# Side-chain swaps in a minibinder against Kangiella ribosome-binding factor A

The target is ribosome-binding factor A from Kangiella.

Target sequence: MSQARANRVADQIQRELALVFQREMKDPRLGLATVSAVEVSSDLQNAKVFVTFLGKDEKEEIEEALEVVRGAAGFLRSKLAKEMRMRSVPALRFFFDKSIQEGQRMTSLIEKARSEDKKAAGKQDTSDKDDHS

Starting binder: QKKLSKELKKAIRLYKKALDALKKLAKDGNVDSEADFMKAFSAFQKALKALIKAFRKNPDDEDYRDLLQYLQQLYAKIIREYHKARRKNQ

Modelled complex:
């Protein structure tokens, strides 16, 4: 079994699961649920599925949405087996994708440091190139 | 009706801006490129949240359902491309 095959299966799971979410997962607790990444083990037995829930910002809301998805894991695995025509689909484990929040936090720290340097260097008028509104 | 079209145009423009920033991030992997992407993506997310709220007022309208699905596809594409860019540069 190769990493290249595991990566191809992961890409296929991500594609098919996105369609299943759009078609089958109508629970309002999910908001706009999106599969952001899939990692498949080299033996093809397990898949880590990372998800986001656009419209759910609070920890409790995110945990509730994640539990809805986890509760549907068997249903989702069954749908994937049919769509991918695989006799054995990796077991699905769902995790909230924190990478965007972490990137946004790091960006905020960097911009704050730059703003402090700009104030210390002298407050020059800088014109912005905004979008039209 | 015209207000929604204006908000949709804004969301699409912000999507393209986020994709352009992702191209730079994928090439150079530097902190400034990631910061530019995160700013553009945050603006896109805000525009999407506003549209999703507007669509919830018309949950049975198939035109709004199709638009929501289209926006979900745009959002999913940016997230996938961001993860690809991160793997390439890490």
């Amino acid at each position: 079994m190769s990493q290249a095959r595991a990566n191809r299966v992961a890409d296929q799971i991500q594609r098919e699961l996105a369609l299943v979410f759009q078609r089958e997962m109508k629970d309002p607790r999910l908001g706009l649920a999106t599969v952001s990444a899939v990692e498949v083990s080299s033996d093809l037995q397990n898949a880590k599925v990372f998800v986001t829930f656009l419209g759910k910002d609070e920890k409790e809301e995110i945990e509730e949405a994640l539990e809805v998805v986890r509760g549907a894991a068997g249903f989702l695995r069954s749908k994937l087996a049919k769509e991918m025509r695989m006799r054995s689909v990796p077991a699905l484990r769902f995790f909230f994708d924190k990478s965007i929040q972490e990137g946004q936090r790091m960006t905020s720290l960097i911009e704050k440091a730059r703003s402090e340097d700009k104030k210390a260097a002298g407050k020059q008028d800088t014109s912005d190139k905004d979008d039209h509104s | 009706q015209k207000k929604l079209s204006k908000e949709l145009k804004k969301a699409i423009r912000l999507y393209k801006k986020a994709l352009d920033a992702l191209k730079k991030l994928a090439k150079d992997g530097n902190v400034d490129s990631e910061a530019d992407f995160m700013k553009a993506f945050s603006a896109f997310q805000k525009a999407l949240k506003a549209l999703i709220k507007a669509f919830r007022k018309n949950p049975d309208d198939e035109d709004y359902r199709d638009l929501l699905q289209y926006l979900q596809q745009l959002y999913a594409k940016i997230i996938r491309e961001y993860h690809k860019a991160r793997r390439k540069n890490q």

All structures and binding effects here are computed, and none has been measured at the bench.

## Step 1: Q72N+R80H+H83R

On the binder's helix 3, Q72 touches target Q22 and L32 and hydrogen-bonds to the target's A33 backbone. R80 rests on target Q14, while H83 meets target S36 and A37 and hydrogen-bonds to target D97.

Predicted affinity is higher, and this becomes the running best. N72 keeps the backbone bond and adds one to target T34, H80 has no steady partner, and R83 forms a salt bridge with target D97. Either new interaction could explain the gain, but the swaps come together, so none earns sole credit.

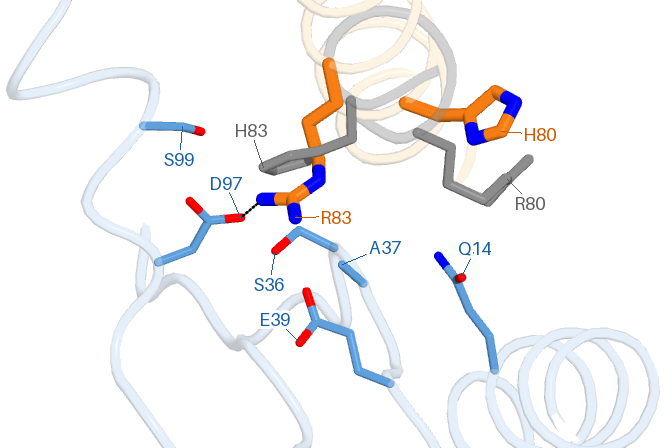
H83R and R80H near target Q14, S36, A37 and D97, with old side chains gray, new ones orange and target residues blue. In every panel, a dashed line is a polar contact in that particular model; the text goes by what most predictions agree on, which may be fewer bonds.

## Step 2: R83M

Methionine replaces the new arginine, which touches target A37 and pairs with target D97. The variant is far less likely to bind, by the model, and cannot be placed reliably. A neutral chain probably cannot replace a positive charge beside this acidic patch.

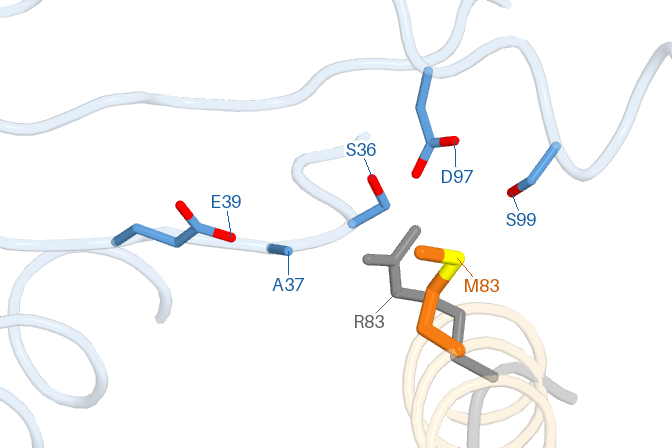
R83M near target A37, E39 and D97.

## Step 3: K49R

K49, on binder helix 2, lies against target L54 and forms a salt bridge with target D57. Arginine is predicted to weaken binding. The bridge survives, but binder positions 49 and 45 both lose target L54, suggesting that the broader tip disturbs local packing.

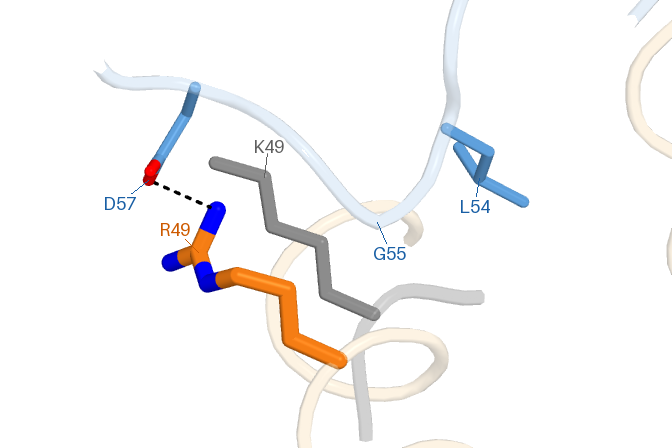
K49R beside target L54, G55 and D57.

## Step 4: M38E+Y82A+R83D

Binder M38 lies along target G103, Q104 and T107, Y82 covers target I100, and R83 pairs with target D97. Predicted affinity is much lower, with no dependable docking. Lost hydrophobic surface and an acid facing target D97 are both plausible causes.

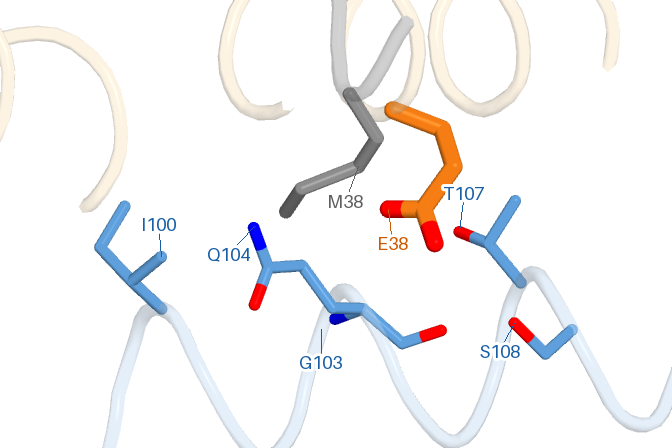
M38E overlaid on the earlier pose, near target G103, Q104 and T107.

## Step 5: R86Y

Late in helix 3, binder R86 only grazes target S99. The swap is predicted to be harmful. Tyrosine finds no lasting partner, and binder Q45 loses target L54. Removing positive charge near an acidic region may matter, though the contacts do not settle it.

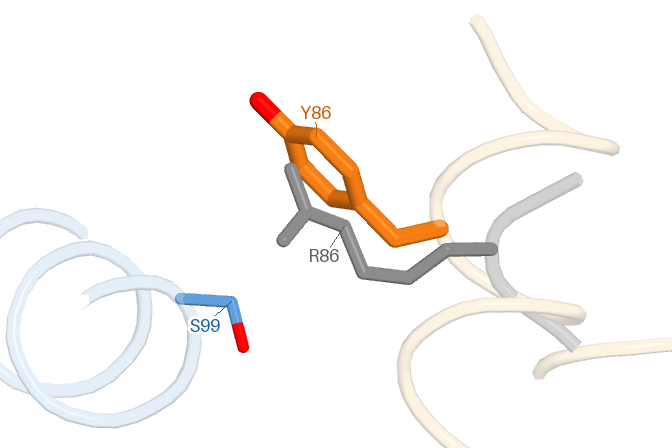
R86Y beside target S99.

## Step 6: Y82F

This removes the hydroxyl from the binder ring resting on target I100. Binding is predicted to weaken sharply, and the complex becomes uncertain. The hydroxyl seems important, although no hydrogen bond to the target explains why.

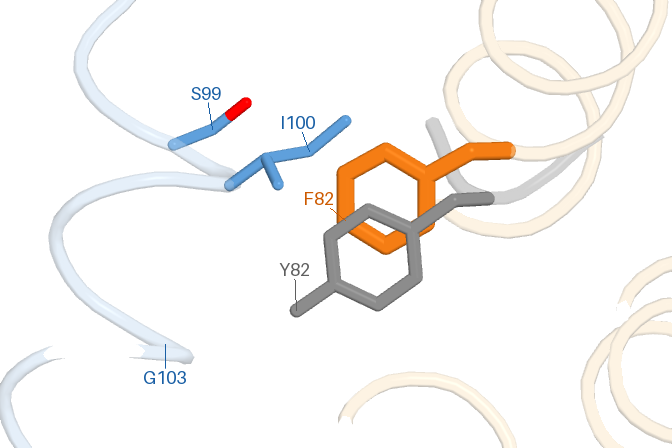
Y82F near target S99, I100 and G103.

## Step 7: Y75Q

Binder Y75, midway along helix 3, spans target T34 and L54. The swap is predicted to be harmless but brings no gain, so the running best keeps tyrosine. Glutamine hydrogen-bonds to target T34, which may offset the lost ring packing.

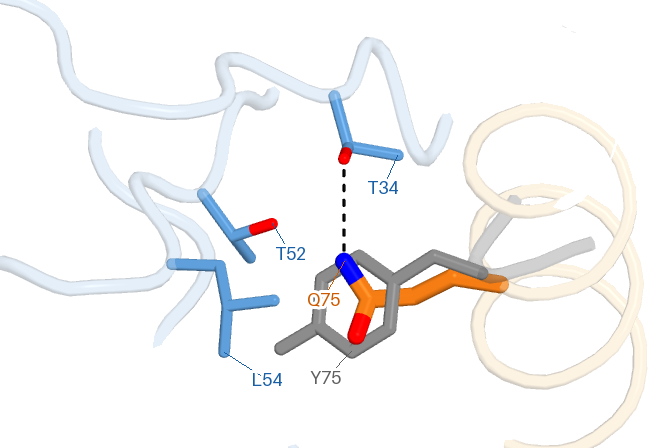
Y75Q near target T34, T52 and L54.

## Step 8: Q45F

From helix 2, binder Q45 leans on target L54. Phenylalanine makes the design much less likely to bind, by the model. No trustworthy pose emerges. Despite the hydrophobic partner, there may be too little room for a rigid ring.

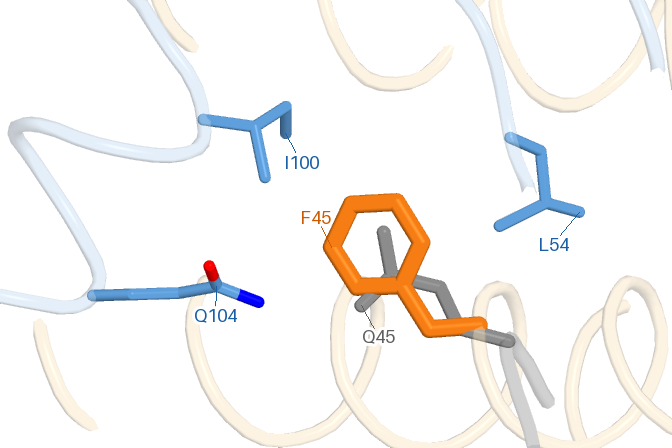
Q45F overlaid on the earlier pose, near target L54, I100 and Q104.

## Step 9: F41L+I52S+R83K

Binder F41 contacts target I100, I52 sits against target L32 and L54, and R83 pairs with target D97. Together the swaps are predicted to be very harmful, leaving the binder's placement unclear. Shrinking two hydrophobic side chains could be responsible, as could lysine's shorter reach.

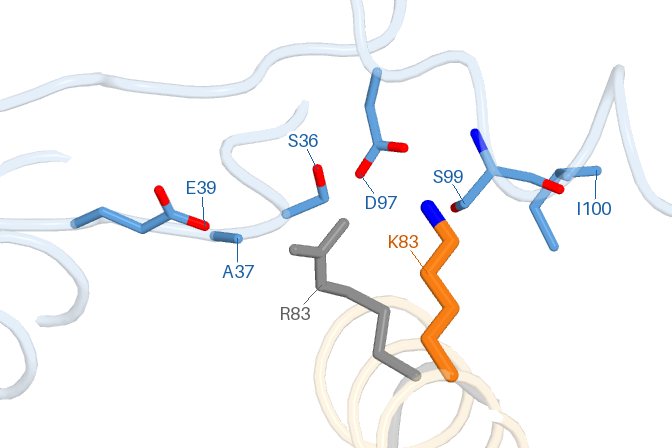
R83K overlaid on the earlier pose, near target A37, E39 and D97.

## Step 10: Y82V

Valine takes the place of the binder tyrosine over target I100. Predicted affinity falls steeply, and no convincing complex forms. A short, branched side chain probably cannot cover the surface that tyrosine reaches.

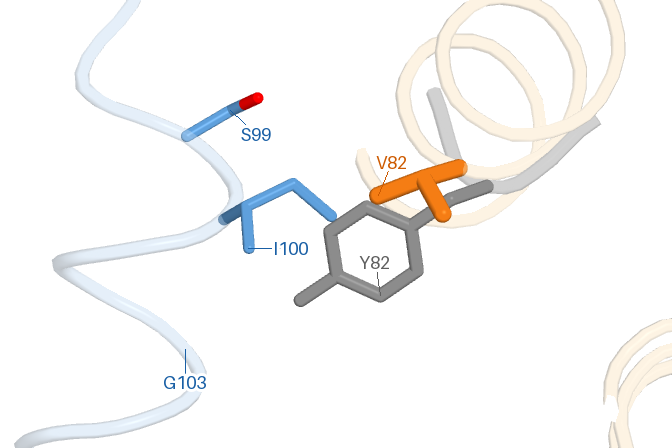
Y82V overlaid on the earlier pose, near target S99, I100 and G103.

## Step 11: L48R+Q69S+A76F

Binder L48 touches target L54, Q69 touches target Q22, and A76 just brushes target T34. By the model, this variant is far less likely to bind. Its contacts cannot be read reliably, but a charge against leucine and a ring in alanine's small space are both suspect.

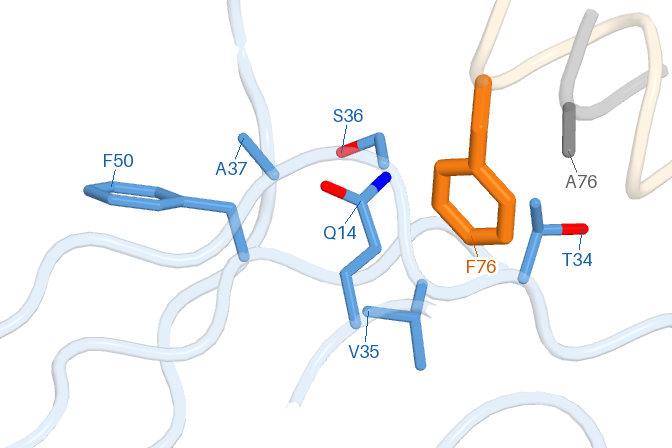
A76F overlaid on the earlier pose, near target T34, V35 and S36.

## Step 12: F41Y+Q69S+Y82L

Binder F41 and Y82 approach target I100 from different helices, while Q69 meets target Q22. Predicted affinity is far lower, and the binding mode is unresolved. Altering both rings around target I100 may spoil the fit, though Q69S could contribute.

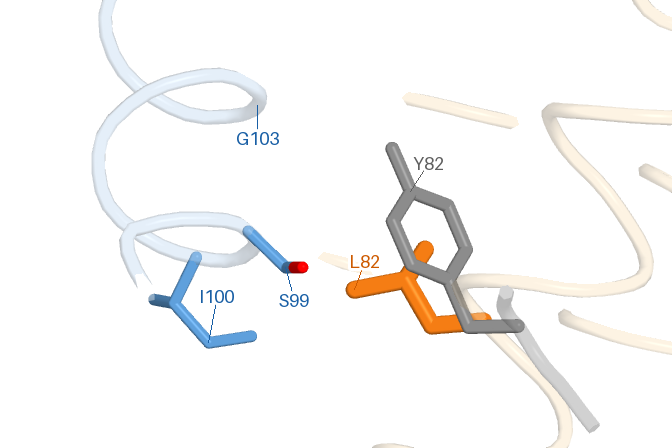
Y82L near target S99, I100 and G103.

## Step 13: A76V

Two methyl groups are added to binder A76, which lightly touches target T34. The swap is predicted to be very harmful, with no well-defined complex. The helix probably passes too close to the target strand to accept extra bulk.

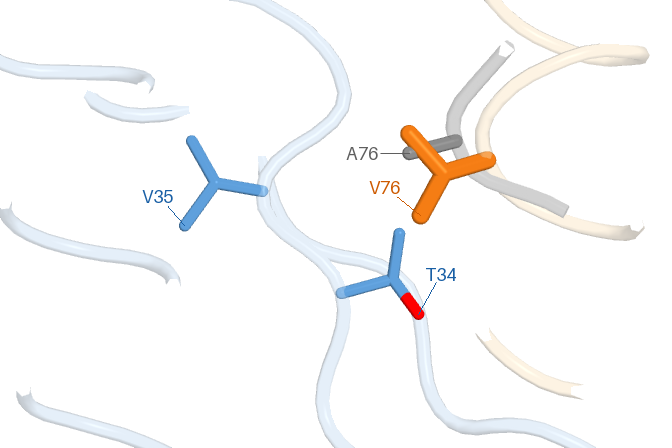
A76V beside target T34 and V35.

## Step 14: D32S

Early in helix 2, binder D32 forms a salt bridge with target R114. Serine lowers predicted affinity. It holds no steady contact, and binder M38 loses target T107, although I79 gains target T52. The missing charge pair is the likeliest cause.

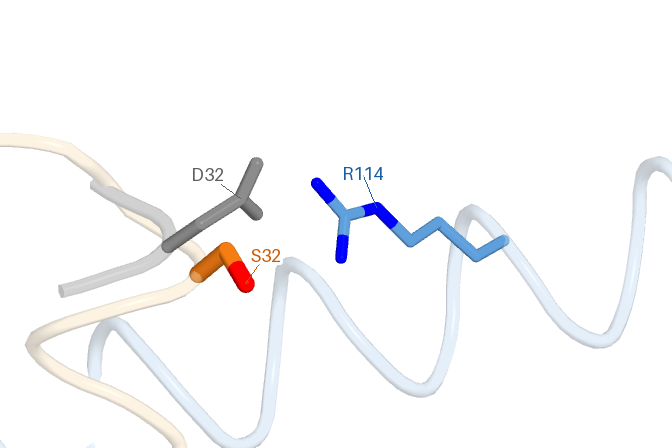
D32S beside target R114.

## Step 15: F41H

Histidine replaces the binder phenylalanine lying against target I100. The design is much less likely to bind, by the model, and its position is uncertain. A smaller, more polar ring presumably suits the isoleucine poorly.

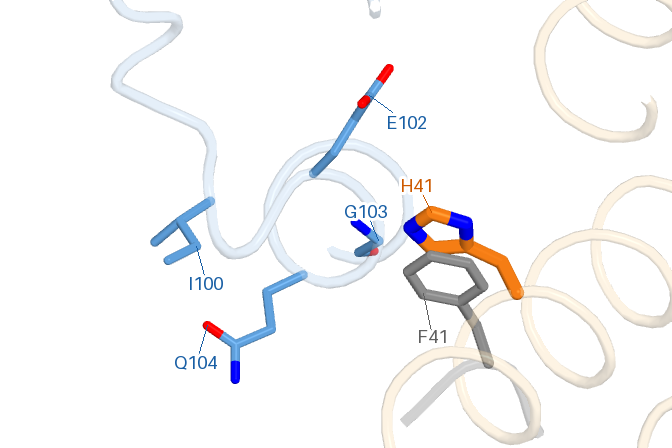
F41H near target I100, G103 and Q104.

## Step 16: D32Q+K49Y+R56K

Binder D32 and K49 form salt bridges with target R114 and D57, respectively, while R56 sits near the like-charged target K56. The combination is predicted to weaken binding.

Q32 hydrogen-bonds to target R114, Y49 touches target G55, and binder K56 has no steady partner. Binder I79 gains target T52, but positions 45 and 49 lose target L54. Losing this packing and both bridges probably outweighs any relief from repulsion.

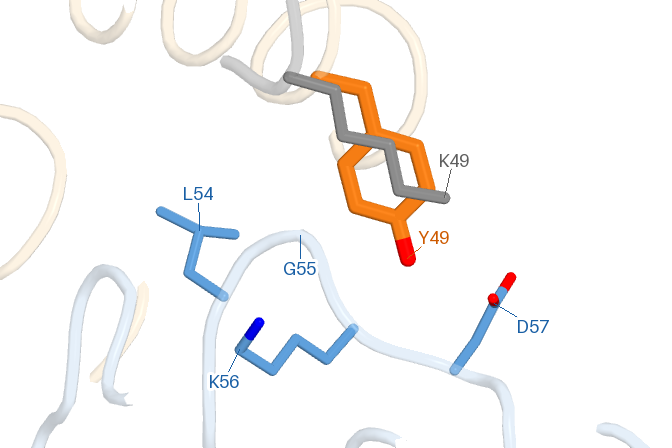
K49Y near target L54, G55, K56 and D57.

## Step 17: N72I+I79R+R83K

Binder N72 hydrogen-bonds to target A33 and T34, I79 touches target S36 and I100, and R83 pairs with target D97. Predicted affinity drops greatly, and no reliable arrangement appears. Isoleucine cannot make asparagine's side-chain hydrogen bonds, and R79 may bury a charge, but the effects cannot be separated.

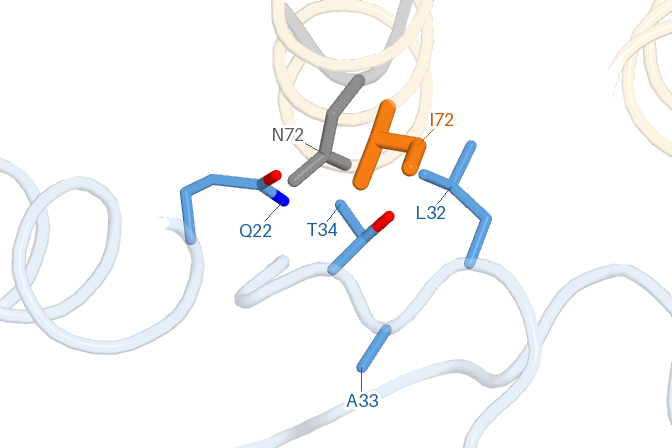
N72I overlaid on the earlier pose, near target L32, A33 and T34.

## Step 18: I52L

Binder I52, on helix 2, contacts target L32 and L54. With leucine, predicted affinity is much higher, and this becomes the running best. L52 keeps target L32 and trades target L54 for G31, while binder M38 loses target T107. Moving the branch outward may fit this surface better, and leucine generally favors helices, but the contacts alone do not explain so large a gain.

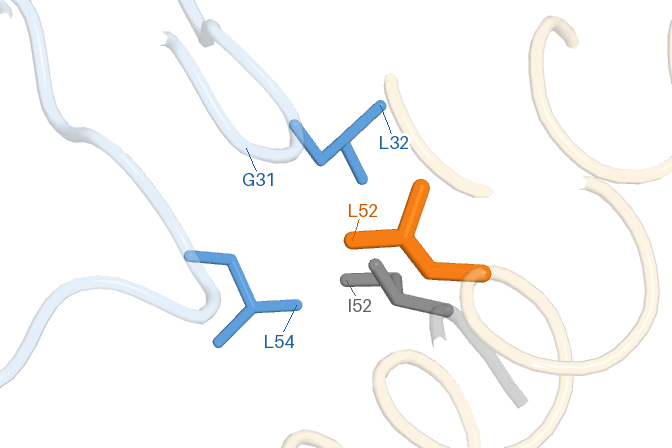
I52L near target G31, L32 and L54.

## Step 19: V31L+F41H+Y82F

Binder V31 touches target I110, F41 touches target I100, and Y82 now meets target S99 and I100. The trio is predicted to weaken binding severely, leaving no credible pose. F41H and Y82F each carry a large predicted cost alone, so they probably suffice, and the effect of V31L stays unknown.

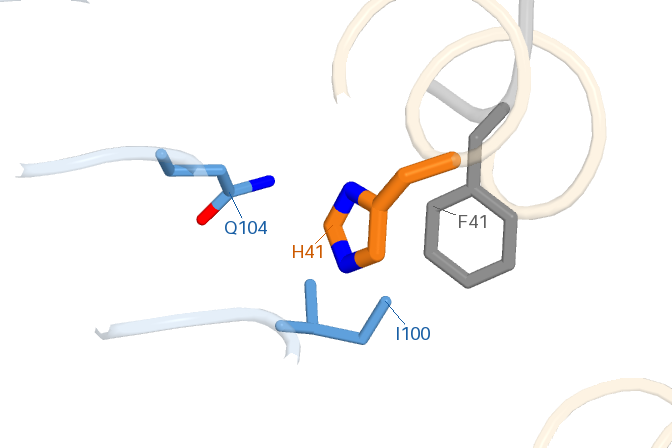
F41H overlaid on the earlier pose, near target I100 and Q104.

## What this target wants from a binder

The overall best carries I52L+Q72N+R80H+H83R, with a confidently modelled interface and far higher predicted affinity than the start.

Final binder: QKKLSKELKKAIRLYKKALDALKKLAKDGNVDSEADFMKAFSAFQKALKALLKAFRKNPDDEDYRDLLQYLNQLYAKIIHEYRKARRKNQ

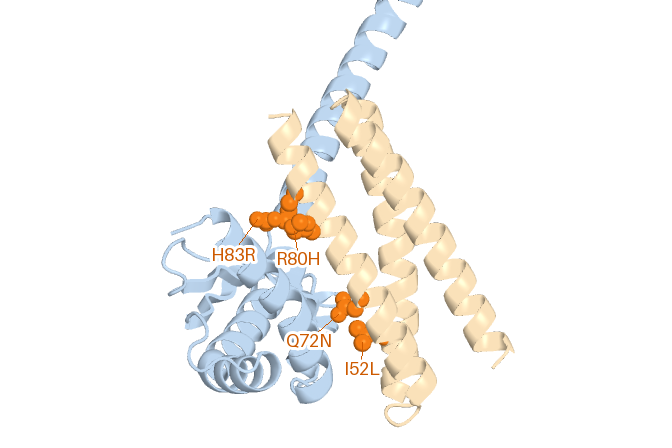
The final complex, with the target pale blue, the binder pale orange and the swapped side chains as orange spheres.

The predictions favor two hydrophobic patches. Binder F41, I79 and Y82 surround target I100, with phenylalanine preferred at 41 and tyrosine at 82. Binder L48 and L52 cover target L54 and L32, and leucine at 52 is the one gain traced to a single swap. Along the neighboring target strand, binder N72 supplies hydrogen bonds, and position 75 accepts tyrosine or glutamine.

Around these patches, the predictions favor complementary charges: binder D32 with target R114, K49 with target D57, R83 with target E39 and D97, and R86 with target E102. They argue against removing those charges, adding bulk at binder positions 45 or 76, and assuming that conservative swaps such as K49R or Y82F are safe.